Student: The target is a DUF5348 domain-containing protein from Blautia, possibly just one domain of it. Its sequence is: MRNRREGILVCDTVNQGYDIRFGLEEYYGSLHCGSHFEVRVKGKWIPVRLELDLPDRWYLVGLSHVELNGLQARI

The starting binder is a nanobody, numbered straight along the chain: QVQLVESGGGLVQAGGSLRLSCAASGFTFPILIMAWYRQAPGKEREWVAAINAAKGTTKYADSVKGRFTISRDNAKNTVYLQMNSLKPEDTAVYYCYVKARGVYWGQGTQVTVSA

This is the structural model for those sequences.
Amino acid sequence: MRNRREGILVCDTVNQGYDIRFGLEEYYGSLHCGSHFEVRVKGKWIPVRLELDLPDRWYLVGLSHVELNGLQARI
Amino acid sequence: QVQLVESGGGLVQAGGSLRLSCAASGFTFPILIMAWYRQAPGKEREWVAAINAAKGTTKYADSVKGRFTISRDNAKNTVYLQMNSLKPEDTAVYYCYVKARGVYWGQGTQVTVSA
Repeated sequence: MRNRREGILVCDTVNQGYDIRFGLEEYYGSLHCGSHFEVRVKGKWIPVRLELDLPDRWYLVGLSHVELNGLQARI
Repeated sequence: QVQLVESGGGLVQAGGSLRLSCAASGFTFPILIMAWYRQAPGKEREWVAAINAAKGTTKYADSVKGRFTISRDNAKNTVYLQMNSLKPEDTAVYYCYVKARGVYWGQGTQVTVSA
């Protein structure tokens, strides 16, 4: 069974993208277009892929109409 | 160190054409999106067209669809906006926009379309 590390999906204002925060000063590192991970929605882990839509909108393939900042994530 | 150099603006009669260019240099991270925005006097800056640098896919604001074409020259790291069938309402300062690890704006080039 593959163990994934749990954290919070956070907006990275410096890099204008997203990251996963594991702890107070611990981060996964800047996510990229095509990054795969899971987010927790209504008690279930859902596989998603991070993508960038034109002109300048980050979104998750696999999940619609959800604010990305603050989602429980594991990668 | 990062530079965006815009050119191609000017005065043109309604129905005419202009081609804008934006040469990007000094980027140390991959460019993700190149785009054009515009701002008319007294109005908010609005998006016009965008191109995904890796995939080459394009998207346009409804107001310019069918008249404007965005394209990119990978070898020159330059984005273009071909503007055809220009209307007086296209009069604005046009800004180059680049998204890489951050967001970068050009200084703008004036486009004026006379009746």

Where is the site?

Tutor: It takes in the target's strand residues Q16, G17, L52, D53 and W58, and loop residues N15, C33, L54, P55 and D56. All structures and binding effects here are predicted by computer, not measured in a laboratory. Each design is compared with the template, the best design so far.

Student: The starting binder has no reliable pose, so its CDR3 residues Y97 and R101 have no known partners. How's predicted binding affected by Y97M/R101G?

Tutor: Negatively. There is still no dependable pose, so contacts can't explain the drop.

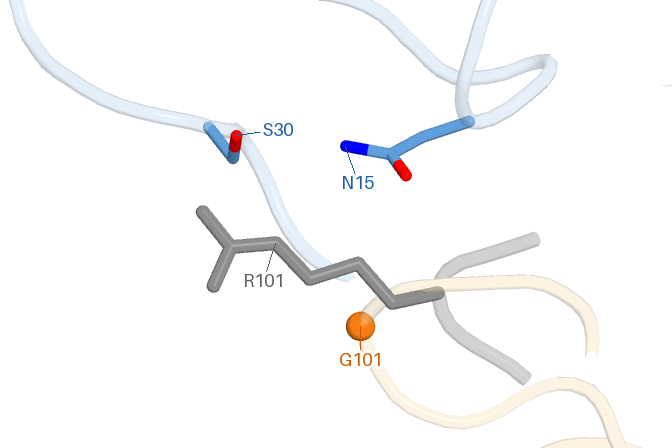
R101G near target N15 and S30, with the old side chain in gray, the new in orange and target residues in blue. The close-ups each come from a single predicted structure, whose polar contacts are dashed; the text counts only contacts that most of the models share.

Student: Suppose Y97R alone were present, replacing that same unplaced tyrosine. Would the nanobody be predicted to become a poorer binder?

Tutor: No, a better one. A pose emerges, with R97 lying against target D56 and forming a salt bridge to it. Pairing a positive side chain with that carboxylate probably helps anchor CDR3. This design becomes the template.

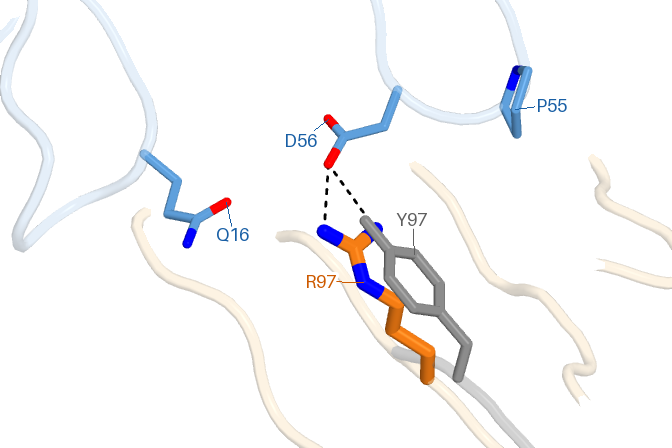
Y97R with target Q16, P55 and D56.

Student: In CDR1, the binder's L32 rests on target L52. Is L32I likely to make the binder stickier?

Tutor: No, likely less sticky, and the pose becomes uncertain. Isoleucine is just as hydrophobic but branches nearer the backbone, which may fit poorly in this template.

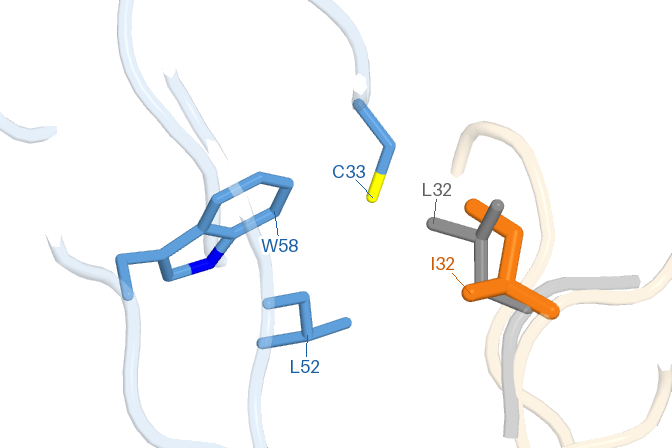
L32I with target C33, L52 and W58.

Student: The binder's K99 hydrogen-bonds to the target's Q16 backbone, lies against L52, D56 and W58, and forms a salt bridge with D56. Its R101 grazes target N15 and S30. What's the predicted effect of K99R/R101N?

Tutor: Positive. R99 keeps the salt bridge and the L52 and W58 contacts, and hydrogen-bonds to the backbones of both N15 and Q16. N101 only brushes N15, and binder K59 loses a hydrogen bond to the L54 backbone. Arginine's broad guanidinium group can reach several acceptors at once, a plausible reason, though the mutations aren't separated. Both join Y97R in the template.

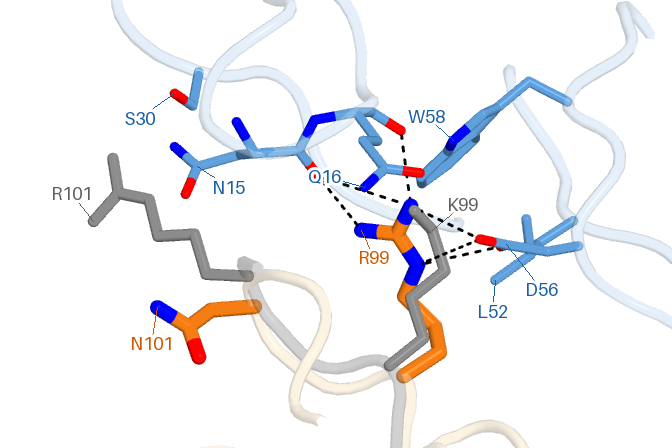
K99R/R101N with target N15, Q16, S30, L52, D56 and W58.

Student: The binder's T57, in CDR2, skims target L54, and its G102, in CDR3, skims N15. How's predicted binding affected by T57N/G102D?

Tutor: Negatively. N57 stays at the fringe, while D102 presses on N15. Binder R97 loses a hydrogen bond to target Q16, and binder V103 loses contact with it too. A side chain in place of glycine may shift CDR3, but T57N could contribute.

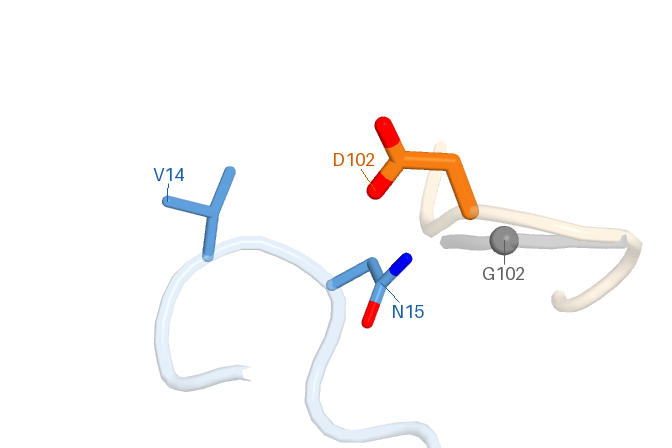
G102D with target V14 and N15.

Student: R99 links the target's N15 and Q16 backbone with L52, D56 and W58, and V103 leans on Q16. Suppose R99T/V103T were present. Would the model give a poorer binder?

Tutor: Yes, a far poorer one, with no trustworthy pose. Threonine lacks arginine's reach and charge, and is more polar than valine, so either mutation could hurt.

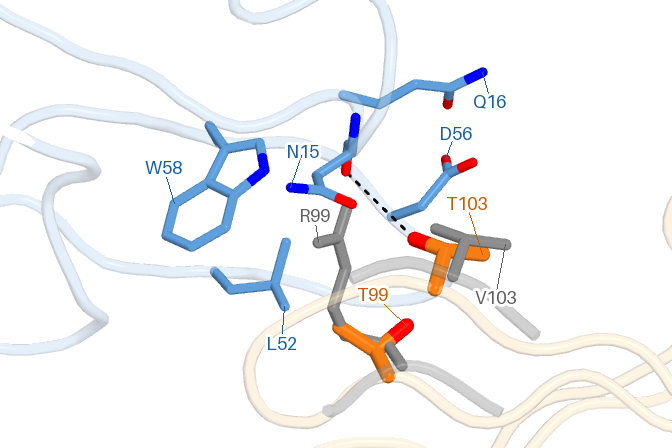
R99T/V103T with target N15, Q16, L52, D56 and W58.

Student: Again T57 skims L54, and R99 holds the target backbone and D56. Is T57H/R99I likely to make the binder stickier?

Tutor: No, likely much less sticky. H57 remains marginal. I99 touches L52 and D56 but has no hydrogen bonds, salt bridge or W58 contact. R97 trades its Q16 hydrogen bond for one to the P55 backbone and fits less closely against D56. Hydrophobic contact apparently can't replace the polar links at 99, although that mutation isn't isolated.

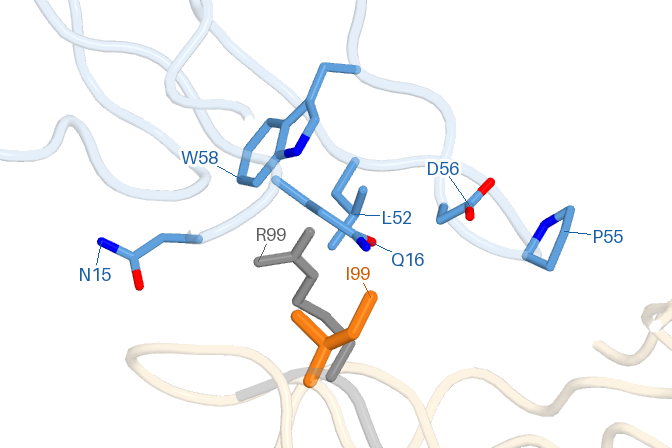
R99I with target N15, Q16, L52, P55, D56 and W58.

Student: The binder's A53, in CDR2, has no lasting contact with the target. What's the predicted effect of A53V?

Tutor: Neutral. V53 doesn't engage the target either, which probably explains it. The template keeps its alanine.

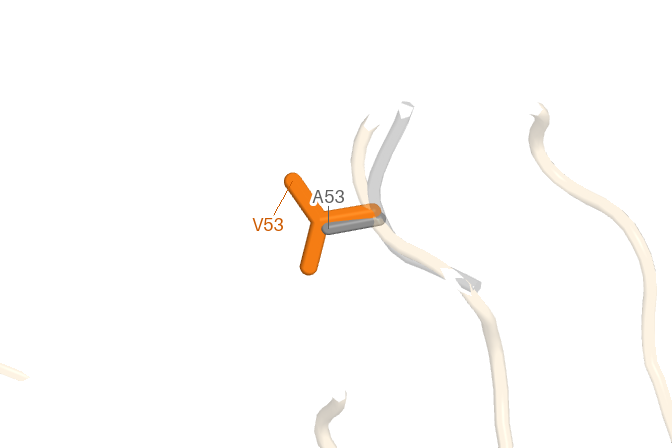
A53V, with no target residue close enough to draw.

Student: R97 and R99 both hydrogen-bond to target Q16 and pair with D56. How's predicted binding affected by R97F/R99N?

Tutor: Very negatively, and the binder can't be placed reliably. Both side chains are now uncharged, so D56 presumably loses its positive partners.

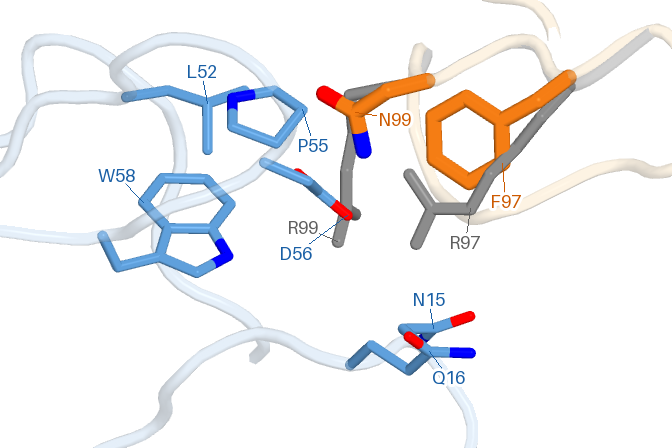
R97F/R99N laid onto the template's pose, with target N15, Q16, L52, P55, D56 and W58.

Student: Suppose only R97Y were present, restoring tyrosine where arginine meets Q16 and D56. Would you expect a poorer binder?

Tutor: Yes, a poorer one is predicted. Y97 touches and hydrogen-bonds to D56, but the salt bridge and Q16 bond are gone. Binder I33 and R99 settle against D56, and R99 leaves W58. A neutral hydroxyl seems a weaker partner for this aspartate than a positive charge, consistent with the gain from Y97R.

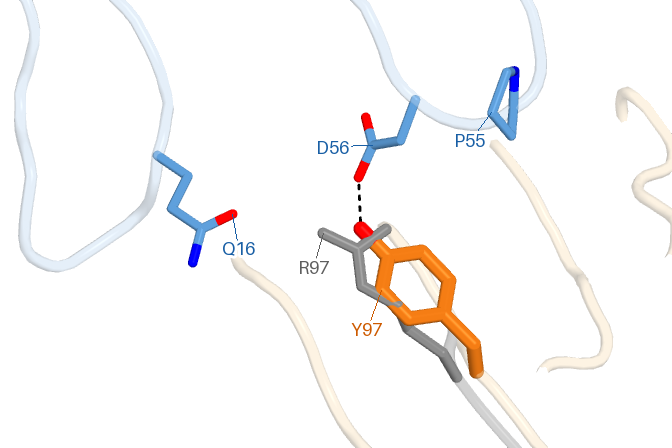
R97Y with target Q16, P55 and D56.

Student: The binder's T58, in CDR2, just reaches target L54, while R99 has its backbone bonds and salt bridge. Is T58Y/R99N likely to make the binder stickier?

Tutor: No, likely far less sticky, with no settled pose. Asparagine can hydrogen-bond but is short and neutral, so I suspect position 99, though the bulky Y58 may also interfere.

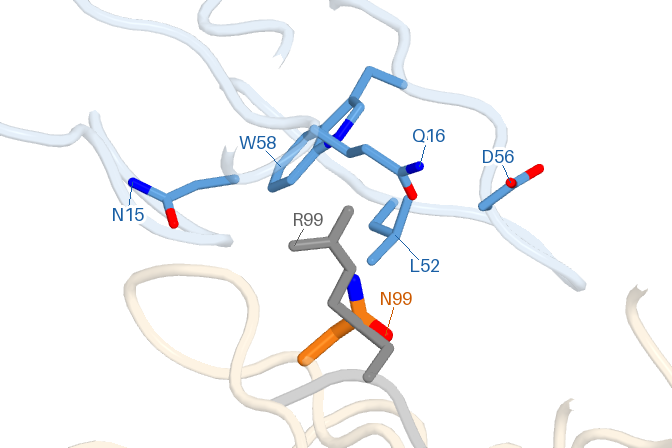
R99N with target N15, Q16, L52, D56 and W58.

Student: L32 rests on target L52, and A53 has no regular partner. What's the predicted effect of L32I/A53V?

Tutor: Positive. I32 touches both C33 and L52, binder I33 comes away from L52, and V53 still makes no lasting contact. The wider hydrophobic contact may help. Yet L32I hurts the earlier template, and A53V alone is neutral, so the gain seems to depend on context: V53, the intervening K99R/R101N, or both. The template takes up both mutations.

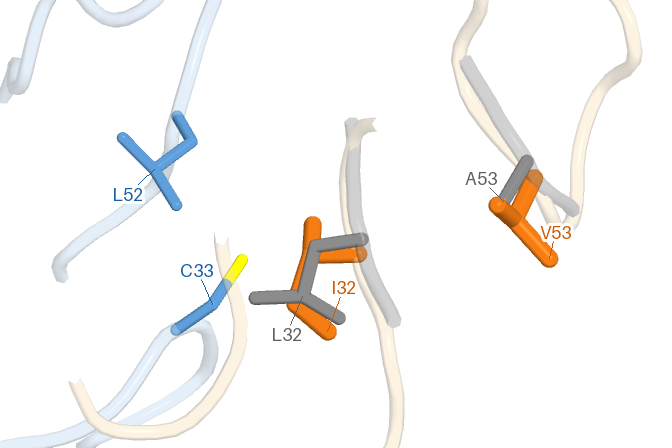
L32I/A53V with target C33 and L52.

Student: Both arginines still bind Q16 and D56, with R99 also reaching N15, L52 and W58. How's predicted binding affected by R97K/R99H?

Tutor: Very negatively. K97 keeps the Q16 hydrogen bond and salt bridge, but lies less closely against D56. H99 bonds to the Q16 backbone and touches Q16, L52 and W58, while I33 regains L52. Position 99 loses its N15 bond and salt bridge, plausibly because histidine is shorter and mostly neutral. The lysine may share the blame.

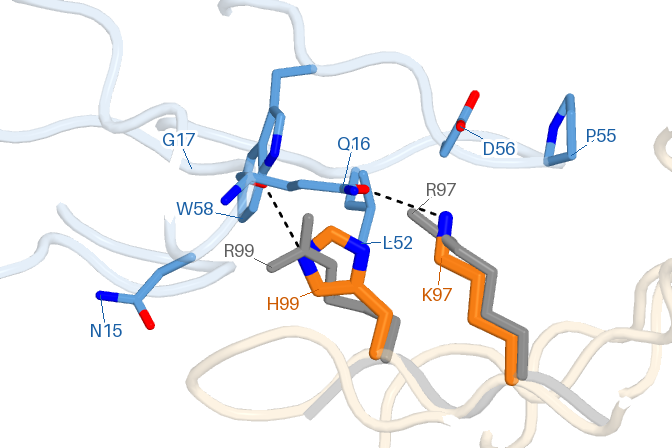
R97K/R99H with target N15, Q16, G17, L52, P55, D56 and W58.

Student: In CDR2, the binder's A50 sits against target P55, and its K59 against L54. Suppose A50M/K59I were present. Would the prediction be a poorer binder?

Tutor: Yes, a much poorer one, without a credible pose. Methionine may crowd the proline, or branched isoleucine may fit L54 less well than lysine's flexible stem. This design can't distinguish the two.

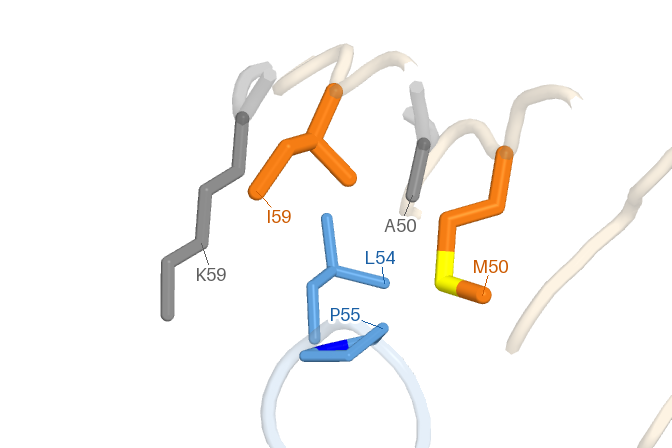
A50M/K59I with target L54 and P55.

Student: R99 lies on L52 and W58 as well as making its polar links. Is R99Y alone likely to make the binder stickier?

Tutor: No, likely far less sticky. Y99 still covers L52 and W58, but makes neither the backbone hydrogen bonds nor the salt bridge. R97 also loses D56, and I33 replaces I32 against L52. As a single mutation, this is the clearest sign that covering the hydrophobic surface isn't enough at 99.

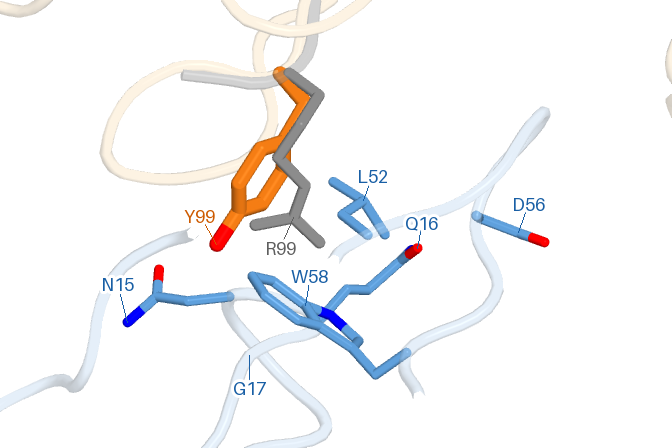
R99Y with target N15, Q16, G17, L52, D56 and W58.

Student: With R99 bound to the target backbone and D56, and G102 brushing N15, what's the predicted effect of R99K/G102T?

Tutor: Negative, strongly so, and the pose is no longer dependable. Lysine keeps the charge and supports a pose in an earlier template, so it may not be the whole cause. Threonine could also strain a loop that needs glycine's flexibility.

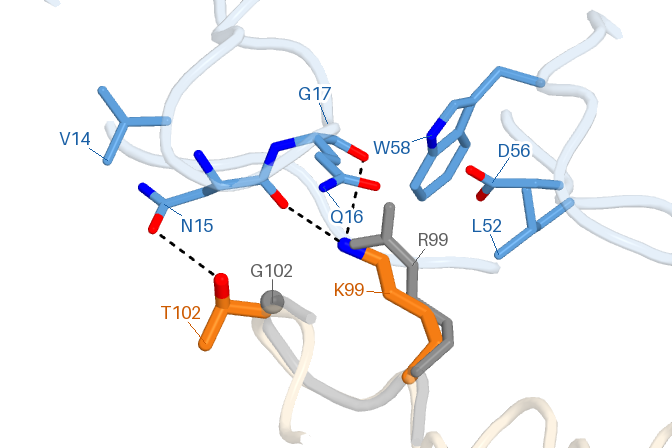
R99K/G102T with target V14, N15, Q16, G17, L52, D56 and W58.

Student: The binder's I51, in CDR2, hardly reaches target L54. How's predicted binding affected by I51L?

Tutor: It isn't, really. L51 makes the same glancing contact, so exchanging similar hydrophobic residues probably matters little here. The template keeps I51.

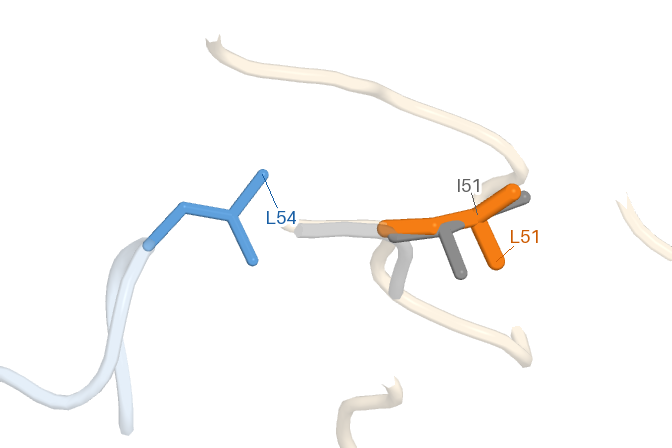
I51L with target L54.

Student: Which design is best overall?

Tutor: The one carrying L32I/A53V/Y97R/K99R/R101N. It is predicted to bind far better than the start, with moderate confidence in the interface. Its sequence is: QVQLVESGGGLVQAGGSLRLSCAASGFTFPIIIMAWYRQAPGKEREWVAAINVAKGTTKYADSVKGRFTISRDNAKNTVYLQMNSLKPEDTAVYYCRVRANGVYWGQGTQVTVSA

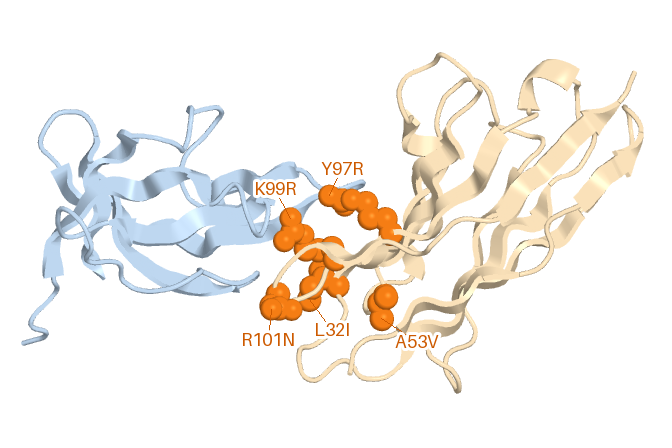
The final complex, with the target in pale blue, the binder in pale orange and side chains that differ from the start as orange spheres.

Student: So what does this target want from a binder?

Tutor: The predictions favor arginines at CDR3 positions 97 and 99, both paired with target D56. R97 also hydrogen-bonds to Q16, while R99 binds the N15 and Q16 backbone and lies across L52 and W58.

Around them, the modelled interface is largely nonpolar. Binder I32 meets C33 and L52, though its benefit depends on context. I33 and the stem of K59 meet L54, framework W47 and the small A50 meet P55, and V103 meets Q16. Positions 51 and 53 tolerate the modest hydrophobic swaps tried.

Above all, the predictions argue against uncharged replacements for either arginine. They also advise caution over replacing G102 or changing A50 and K59, although that evidence comes only from paired mutations.